# Supplementary Note: Sequential Edits to a Nanobody Against a Phage Head Closure Protein

The target was a phage head closure protein from Hyphomicrobiales; the sequence used may be one domain of it. Proteins of this family help seal the phage head where the tail joins.

Target sequence: MTVFFIDPGRFRAPLALDVADLEPDGAGGLTGGWTETASFYGRVEPVAAGPRFAGDQFLEDTTHRITIRHRADVKAGMRLRKAGRHFAILSVHDPDESGRYLVCLAREEQL

The binder was a nanobody, numbered sequentially along the chain shown.

Starting binder sequence: QVQLQESGGGLVQAGGSLRLSCAASGNIYSFPVVGWYRQAPGKEREFVAAINALGNTAYADSVKGRFTISRDNAKNTVYLQMNSLKPEDTAVYYCASYGWRYWGQGTQVTVSS

A model of the two together, with the target as the first chain:
């Protein structure tokens, strides 16, 4: 039995997956740019303002929960991008250990 | 406020090795890039090495083959292993994050001839 159900038919948000690039800026630093590594659909859900989830350390900075199909190339420190909105990935886990899905806990960047 | 703390600097003879550590006061995974920069007296800041979330690395030409950057996710720490040190590597080394432009206080590395 599970009370937790993931409906992949709700994965309708077009997302780009970015990694920070390592291009030199010619002045002793890096450019600070991003490289898109993949695109896919997912479900973007704001975290409710009320009580925090169990396992609370991930929730202190979390603004959104983003659910996608399982893939190996999504890691904390990468960014998901939806139509100009940027979501810093704070953690990634398989919610039911089935190998079907990933849940990304994310903070929306306010730039 | 996120703070970065460097450690591991010191005095070493040419040809020697040191390992620098960079610990963050917050979750270091929230930094898309963590890197090392150095500054010798009277000179501009110089890029040394960086690592991103996928483990890709970049190095300044002057340190390629001698320095290795790595991250230990379990310890929330980024390391710079410095081998075959030369007197020209003498500088204050800073840990920095590009996505947030944060800098640590620096750790002195002095390489004697």
């Amino acid at each position: 039995m599970t009370v937790f159900f993931i409906d992949p038919g709700r994965f309708r948000a077009p997302l780009a997956l970015d990694v920070a690039d390592l291009e030199p800026d010619g002045a002793g630093g890096l450019t600070g740019g991003w490289t898109e590594t993949a695109s896919f659909y997912g479900r973007v859900e704001p975290v409710a303002a009320g009580p925090r989830f169990a396992g609370d350390q991930f929730l202190e900075d979390t603004t959104h929960r983003i659910t996608i199909r399982h893939r190996a190339d999504v890691k904390a420190g990468m960014r998901l991008r939806k139509a100009g909105r940027h979501f810093a990935i704070l953690s990634v886990h398989d919610p039911d250990e089935s190998g079907r899905y990933l849940v990304c806990l994310a903070r929306e960047e306010q730039l | 406020q996120v703070q970065l703390q460097e450690s591991g600097g010191g005095l070493v003879q040419a040809g020697g090795s040191l390992r620098l550590s960079c610990a963050a006061s917050g979750n270091i995974y929230s930094f898309p890039v963590v890197g090392w920069y150095r500054q010798a007296p009277g000179k501009e800041r110089e890029f040394v090495a960086a690592i991103n979330a996928l483990g890709n690395t970049a190095y300044a030409d002057s340190v390629k083959g001698r320095f290795t950057i790595s991250r230990d996710n379990a310890k929330n720490t980024v390391y710079l292993q410095m081998n075959s040190l030369k007197p020209e590597d003498t500088a204050v080394y800073y840990c920095a994050s590009y996505g947030w432009r944060y800098w640590g206080q620096g750790t002195q590395v002095t390489v004697s001839s």

The site on the target was largely greasy. Val19, Ala20 and Leu22 lay at its centre, a glycine-rich loop running to Trp34 formed one side, and Lys75, Gly77, Met78 and Leu90 formed another, with Arg107 at the edge. In the starting model, binder CDR1 and CDR2 covered most of this surface, while CDR3 reached Leu30 and Arg107. No measurement supports any structure or ranking described here; all of them were computed.

## 1. Candidate G99R

The edit replaced Gly99, in the binder's CDR3, with arginine. The glycine had no lasting contact with the target. With G99R in the sequence, affinity was predicted to be about unchanged, and the running best stayed as it was. The new arginine side chain formed a hydrogen bond to the backbone of target Gly32. One added polar contact at the rim was perhaps too little to shift the balance.

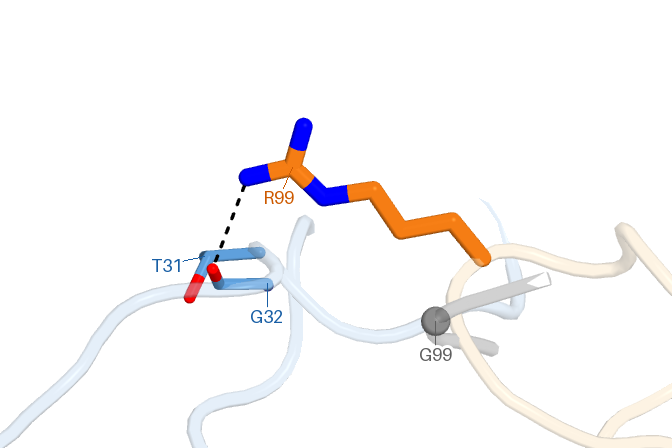
G99R in binder CDR3, with the old side chain in gray, the new one in orange and target residues Thr31 and Gly32 in blue. Throughout, dashed lines are the polar contacts of just the one model drawn; some don't hold up in repeat predictions, and the text doesn't count them.

## 2. Candidate P32A/A53F/L54I/Y98G

Four binder positions changed together. In CDR1, Pro32 had rested against target Trp34. In CDR2, Ala53 had touched Gly77, and Leu54 had sat among Val19, Lys75 and Met78. In CDR3, Tyr98 had lain against Leu30 and hydrogen-bonded to its backbone through its side chain. The annotation for this candidate was "probably a much worse binder", and none of the edits was kept. The model gave no reliable placement for the variant, so its new contacts could not be read. Y98G removed an entire aromatic side chain, which may have contributed, but the four effects cannot be separated.

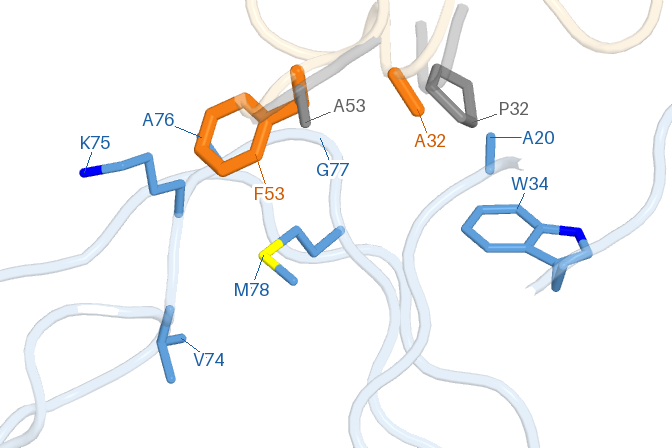
P32A and A53F in the binder, near target residues Ala20, Trp34, Val74, Lys75, Ala76, Gly77 and Met78.

## 3. Candidate L54F

This edit tested Leu54 alone, putting phenylalanine where leucine had touched target Val19, Lys75 and Met78. With L54F in place, the binder plausibly bound the target far worse, by prediction, and leucine was retained. Phe54 still met Val19 and Met78 but lost Lys75. The likely reason is size: the larger aromatic ring may have suited this spot less well than leucine.

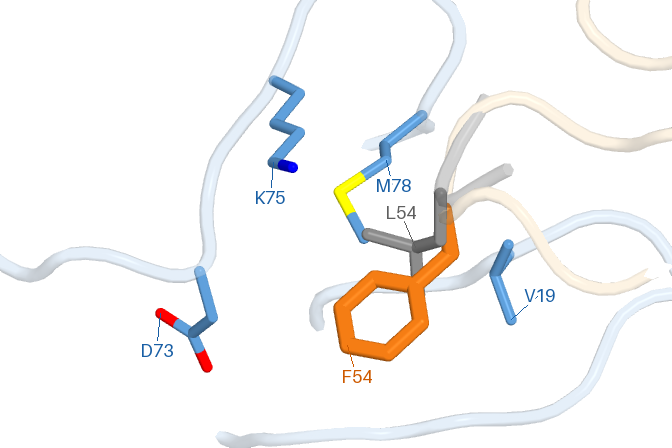
L54F in binder CDR2, near target residues Val19, Asp73, Lys75 and Met78.

## 4. Candidate P32V

Here Pro32, the CDR1 residue resting against target Trp34, became valine. The affinity annotation was a large predicted decline from the running best, which therefore kept its proline. No trustworthy pose emerged for the variant. Valine is also hydrophobic and similar in size, so loss of greasiness is a poor explanation; proline's rigid ring may have mattered more.

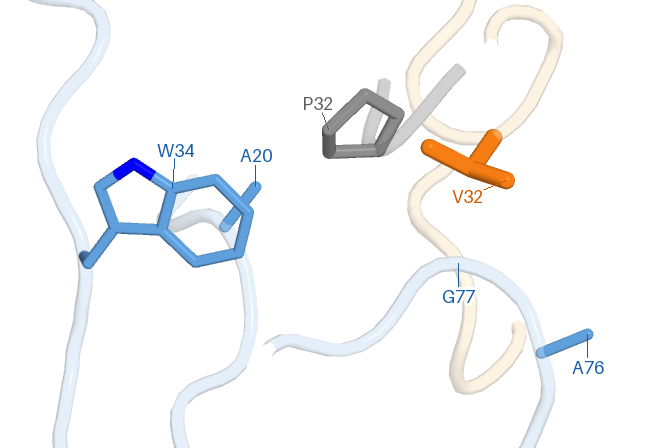
P32V in binder CDR1, near target residues Ala20, Trp34, Ala76 and Gly77.

## 5. Candidate A53V

Ala53, in CDR2, touched target Gly77, and the edit enlarged it to valine. The predicted grip of the A53V variant neither tightened nor loosened, and the running best was not replaced. Val53 kept the contact with Gly77, while neighbouring binder Asn52 lost its contact with Val19. The modest gain in hydrophobic bulk was apparently tolerated without being useful.

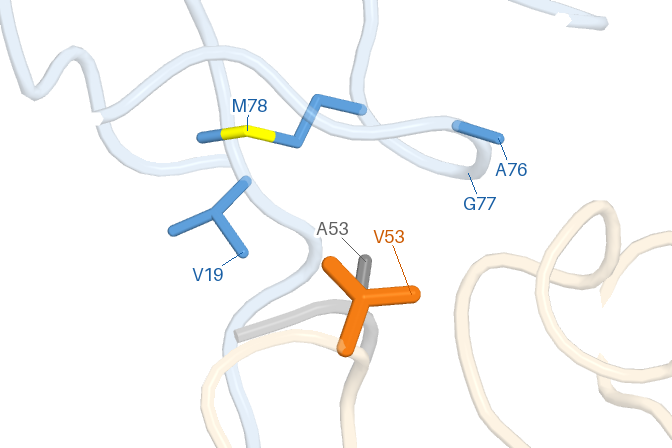
A53V in binder CDR2, near target residues Val19, Ala76, Gly77 and Met78.

## 6. Candidate Y29D/A53T/L54G/N56Q

This candidate combined one CDR1 edit with three in CDR2. Binder Tyr29 had paired backbone to backbone with target Gly77, Ala53 had touched the same glycine, Leu54 had sat among Val19, Lys75 and Met78, and Asn56 had only brushed Leu22. With all four edits in the sequence, affinity was predicted to be much lower, and the set was dropped. The variant had no dependable modelled pose. Glycine has no side chain to replace Leu54's hydrophobic contacts, a plausible part of the loss, though the group hides each edit's share.

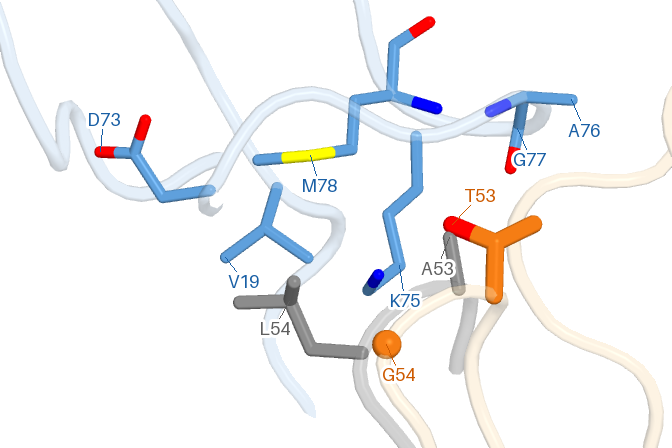
A53T and L54G in the binder, near target residues Val19, Asp73, Lys75, Ala76, Gly77 and Met78.

## 7. Candidate Y29H

Tyr29 was next changed alone, to histidine. The tyrosine had contributed a backbone hydrogen bond to target Gly77. The annotation was "probably a better binder", so Y29H was carried forward into the new running best. His29 only grazed Ala76 and Gly77, and the backbone hydrogen bond was no longer seen. The listed contacts therefore do not explain the predicted gain.

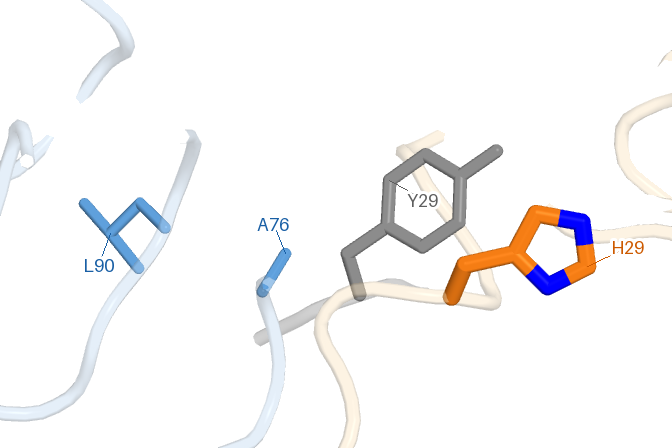
Y29H in binder CDR1, near target residues Ala76 and Leu90.

## 8. Candidate V33N

With His29 now in the background, Val33 of CDR1 was changed to asparagine. The valine had rested against target Leu22. With V33N in place, the binder plausibly bound the target far worse, by prediction, and Val33 stayed. The Asn33 side chain gained a hydrogen bond to the backbone of Gly77, but the whole pose moved. Binder Pro32 left Trp34 for Gly77, His29 came to rest on Leu90, and Phe47 paired backbone to backbone with Gly28. A polar amide probably suited the greasy surface near Leu22 poorly, and the new hydrogen bond did not compensate.

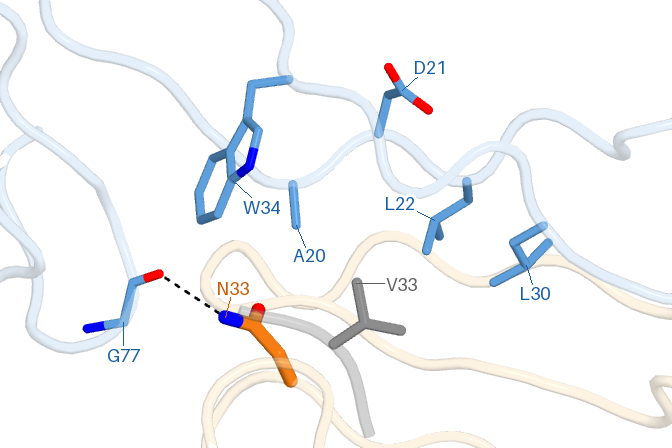
V33N in binder CDR1, near target residues Ala20, Asp21, Leu22, Leu30, Trp34 and Gly77.

## 9. Candidate N27D/P32E/V33L/N56D

Three CDR1 edits were joined by one in CDR2. Binder Asn27 had brushed target Leu90, Pro32 had rested on Trp34, Val33 had rested on Leu22, and Asn56 had grazed Leu22. The affinity annotation was a large predicted decline from the running best, and nothing was carried over. The model could not place this variant with confidence. Three new negative charges on a mostly hydrophobic site are a likely burden, but no single edit can be blamed.

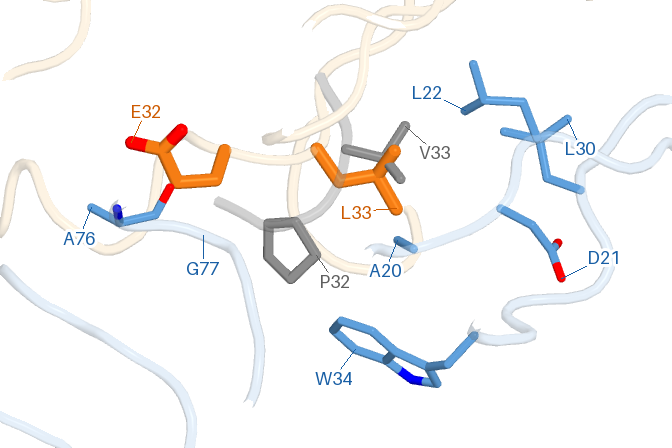
P32E and V33L in binder CDR1, near target residues Ala20, Asp21, Leu22, Leu30, Trp34, Ala76 and Gly77.

## 10. Candidate S30R/P32L/L54P/T57L

In CDR1, Ser30 had touched target Leu90 and Pro32 had touched Trp34. In CDR2, Leu54 had lain against Val19 and Met78, while Thr57 had just reached Leu22. The predicted grip of this variant loosened greatly, and the running best stood. Its pose was too uncertain to interpret. S30R brought a large charged side chain to a position that had faced a leucine, one possible source of trouble among four.

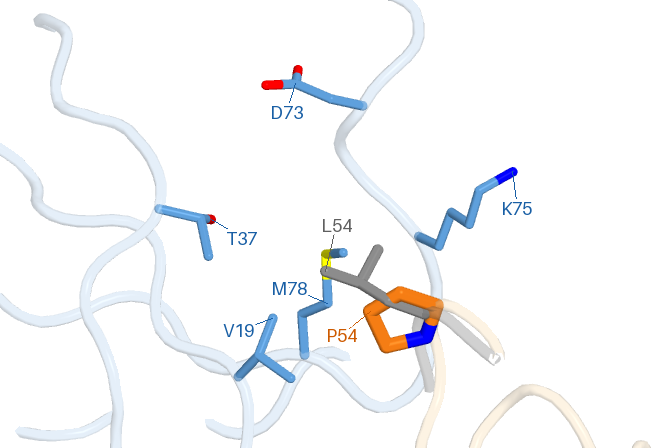
L54P in binder CDR2, near target residues Val19, Thr37, Asp73, Lys75 and Met78.

## 11. Candidate G99R

The arginine edit at CDR3 position 99 was repeated, now alongside His29. Gly99 again had no lasting target contact. With G99R in the sequence, affinity was predicted to be about unchanged, and glycine remained in the running best. Arg99 only skimmed target Gly32 and Trp34. Elsewhere in the binder, Tyr98 gained a hydrogen bond and a packing contact with Trp34, and Leu54 regained Lys75. Why these additions brought no predicted benefit is not clear from the contacts.

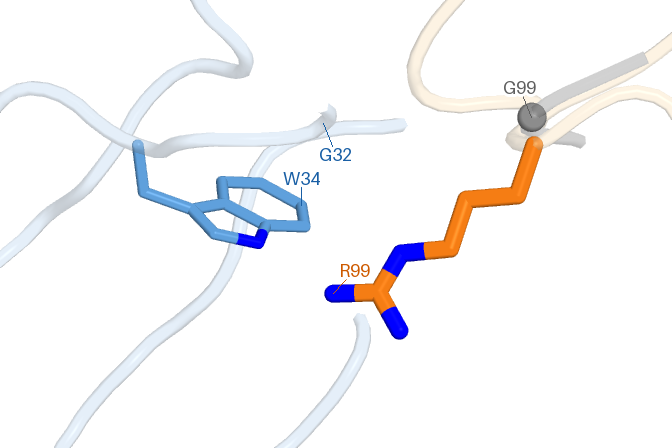
G99R in binder CDR3, near target residues Gly32 and Trp34.

## 12. Candidate H29W/P32L/A50W/N52L

Binder His29 had grazed target Ala76 and Gly77, Pro32 had rested on Trp34, and Ala50 had brushed Leu22 and Leu30. Asn52 had touched Val19 and Leu22 while its side chain hydrogen-bonded to the backbone of Ala20. The annotation was "probably a much worse binder", and all four edits were set aside. No firm pose was obtained. Leucine cannot reproduce the side-chain hydrogen bond of Asn52, a likely cost, although two bulky tryptophans arrived at the same time.

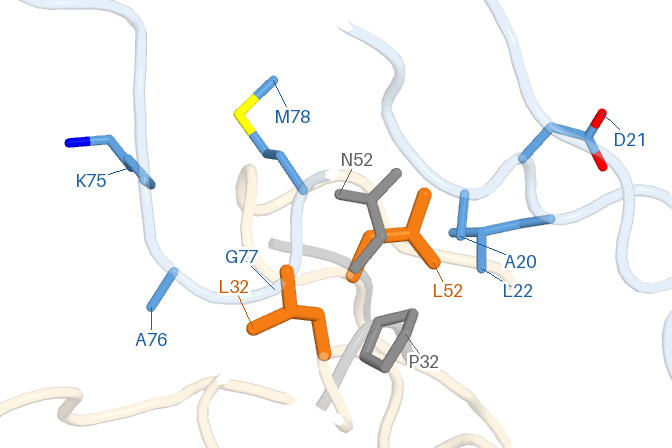
P32L and N52L in the binder, near target residues Ala20, Asp21, Leu22, Lys75, Ala76, Gly77 and Met78.

## 13. Candidate L54F

Leu54 was again exchanged for phenylalanine, this time with His29 present. The leucine had lain against target Val19 and Met78. With L54F in place, the binder plausibly bound the target far worse, by prediction, and Leu54 was kept. Phe54 touched the same two residues, so the contacts alone do not account for the decline. The ring's extra bulk remains a reasonable suspicion.

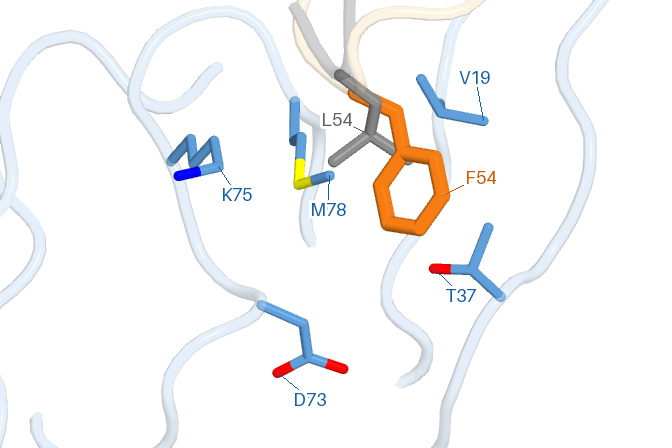
L54F in binder CDR2, near target residues Val19, Thr37, Asp73, Lys75 and Met78.

## 14. Candidate G55D/Y98L/G99R/R101D

One CDR2 edit was combined with three in CDR3. In the running best, none of Gly55, Tyr98, Gly99 and Arg101 held a lasting contact with the target. The affinity annotation was a predicted improvement over the running best, and all four edits were carried forward together. Arg99 now rested on target Ala20 and Gly32, and its side chain hydrogen-bonded to the backbone of Asp21, Gly32 and Gly33. Leu98 lightly touched Leu30. Binder Trp100 gained Arg107 and a hydrogen bond to Glu109, and Leu54 regained Lys75. Asp55 and Asp101 touched nothing steadily. The polar reach of Arg99 may have helped, but G99R alone had been neutral, so the gain belongs to the set.

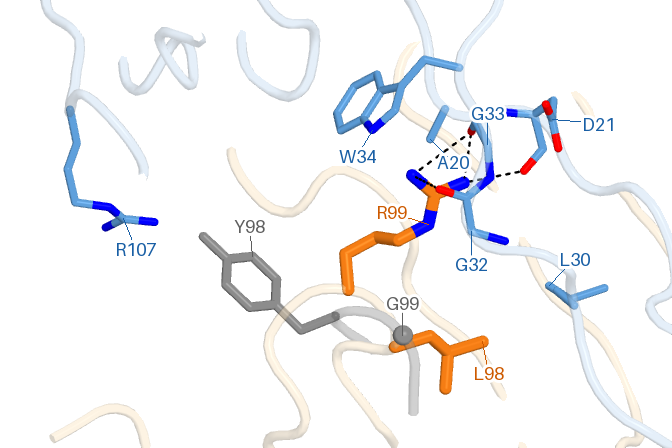
Y98L and G99R in binder CDR3, near target residues Ala20, Asp21, Leu30, Gly32, Gly33, Trp34 and Arg107.

## 15. Candidate P32T/V33P/A50S/I51T

Binder Pro32 had rested on target Trp34 and Val33 on Leu22. Ala50 had brushed Leu22 and Leu30, and Ile51 had brushed Leu22. The predicted grip of this variant loosened greatly, leaving the running best in place. The pose moved: Thr32 and Thr51 kept no lasting contact, Pro33 met Ala20 and Leu22, and Ser50 grazed Leu22. Binder Phe47 reached Pro24 and Asn52 hydrogen-bonded to Asp21, but contacts from Ser30 to Leu90, Asn52 to Leu22 and Ala53 to Gly77 disappeared. Three edits made a hydrophobic area more polar, which may have weakened it as a group.

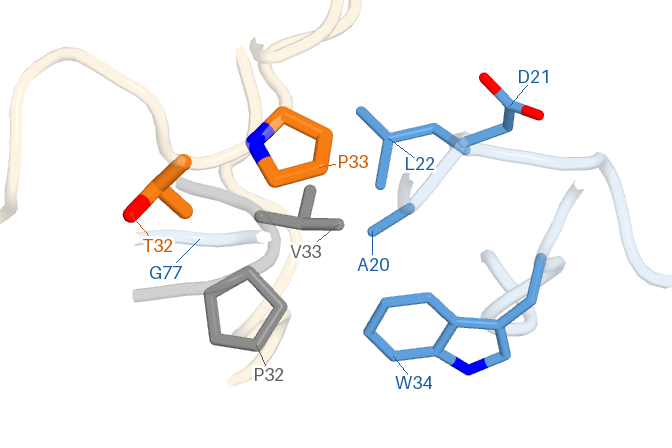
P32T and V33P in binder CDR1, near target residues Ala20, Asp21, Leu22, Trp34 and Gly77.

## 16. Candidate F31L/N52Y/L98I/R99Q

Binder Phe31 had brushed target Gly77, and Leu98 had brushed Leu30. Asn52 had touched Val19 and Leu22 and hydrogen-bonded to the backbone of Ala20. Arg99 had held Ala20 and Gly32, with side-chain hydrogen bonds to the backbone of Asp21, Gly32 and Gly33. With these edits in the sequence, affinity was predicted to be much lower, and none was adopted. The model offered no reliable pose. Glutamine is shorter than arginine and uncharged, so it may not have replaced that network, but the other edits confound the reading.

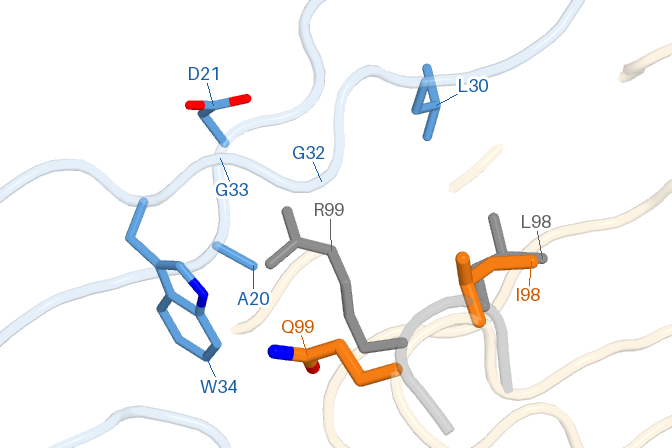
L98I and R99Q in binder CDR3, near target residues Ala20, Asp21, Leu30, Gly32, Gly33 and Trp34.

## Final design

The overall best design carried Y29H/G55D/Y98L/G99R/R101D relative to the start. It was predicted to bind far better than the starting binder, and its modelled interface was confident.

Final binder sequence: QVQLQESGGGLVQAGGSLRLSCAASGNIHSFPVVGWYRQAPGKEREFVAAINALDNTAYADSVKGRFTISRDNAKNTVYLQMNSLKPEDTAVYYCASLRWDYWGQGTQVTVSS

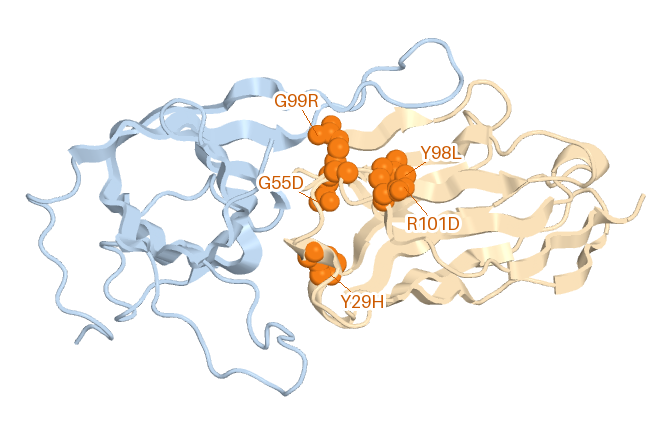
The whole final complex, with the target in pale blue, the binder in pale orange and the side chains that differ from the start as orange spheres.

## What this target wants from a binder

The predictions favored a compact, mostly hydrophobic centre. At binder position 32, facing target Trp34, they favored proline: valine alone was far worse, and every group that replaced proline also failed. At position 54, near Val19 and Met78, they favored leucine; phenylalanine failed alone twice, while isoleucine, glycine and proline failed only within groups. At position 33, against Leu22, valine was preferred to polar asparagine, with leucine and proline untested on their own.

Position 53, beside Gly77, accepted alanine or valine. Position 52 probably needs asparagine, whose side chain reaches the Ala20 backbone, though it was replaced only in groups. Histidine was preferred to tyrosine at position 29, for reasons the contacts do not show.

At the polar rim, arginine at position 99 could bind the backbone of the glycine-rich loop. It was neutral alone and favorable only together with G55D, Y98L and R101D, whose separate effects remain unknown. The predictions advise against bulky aromatics at position 54, polar groups at position 33, and any replacement of Pro32.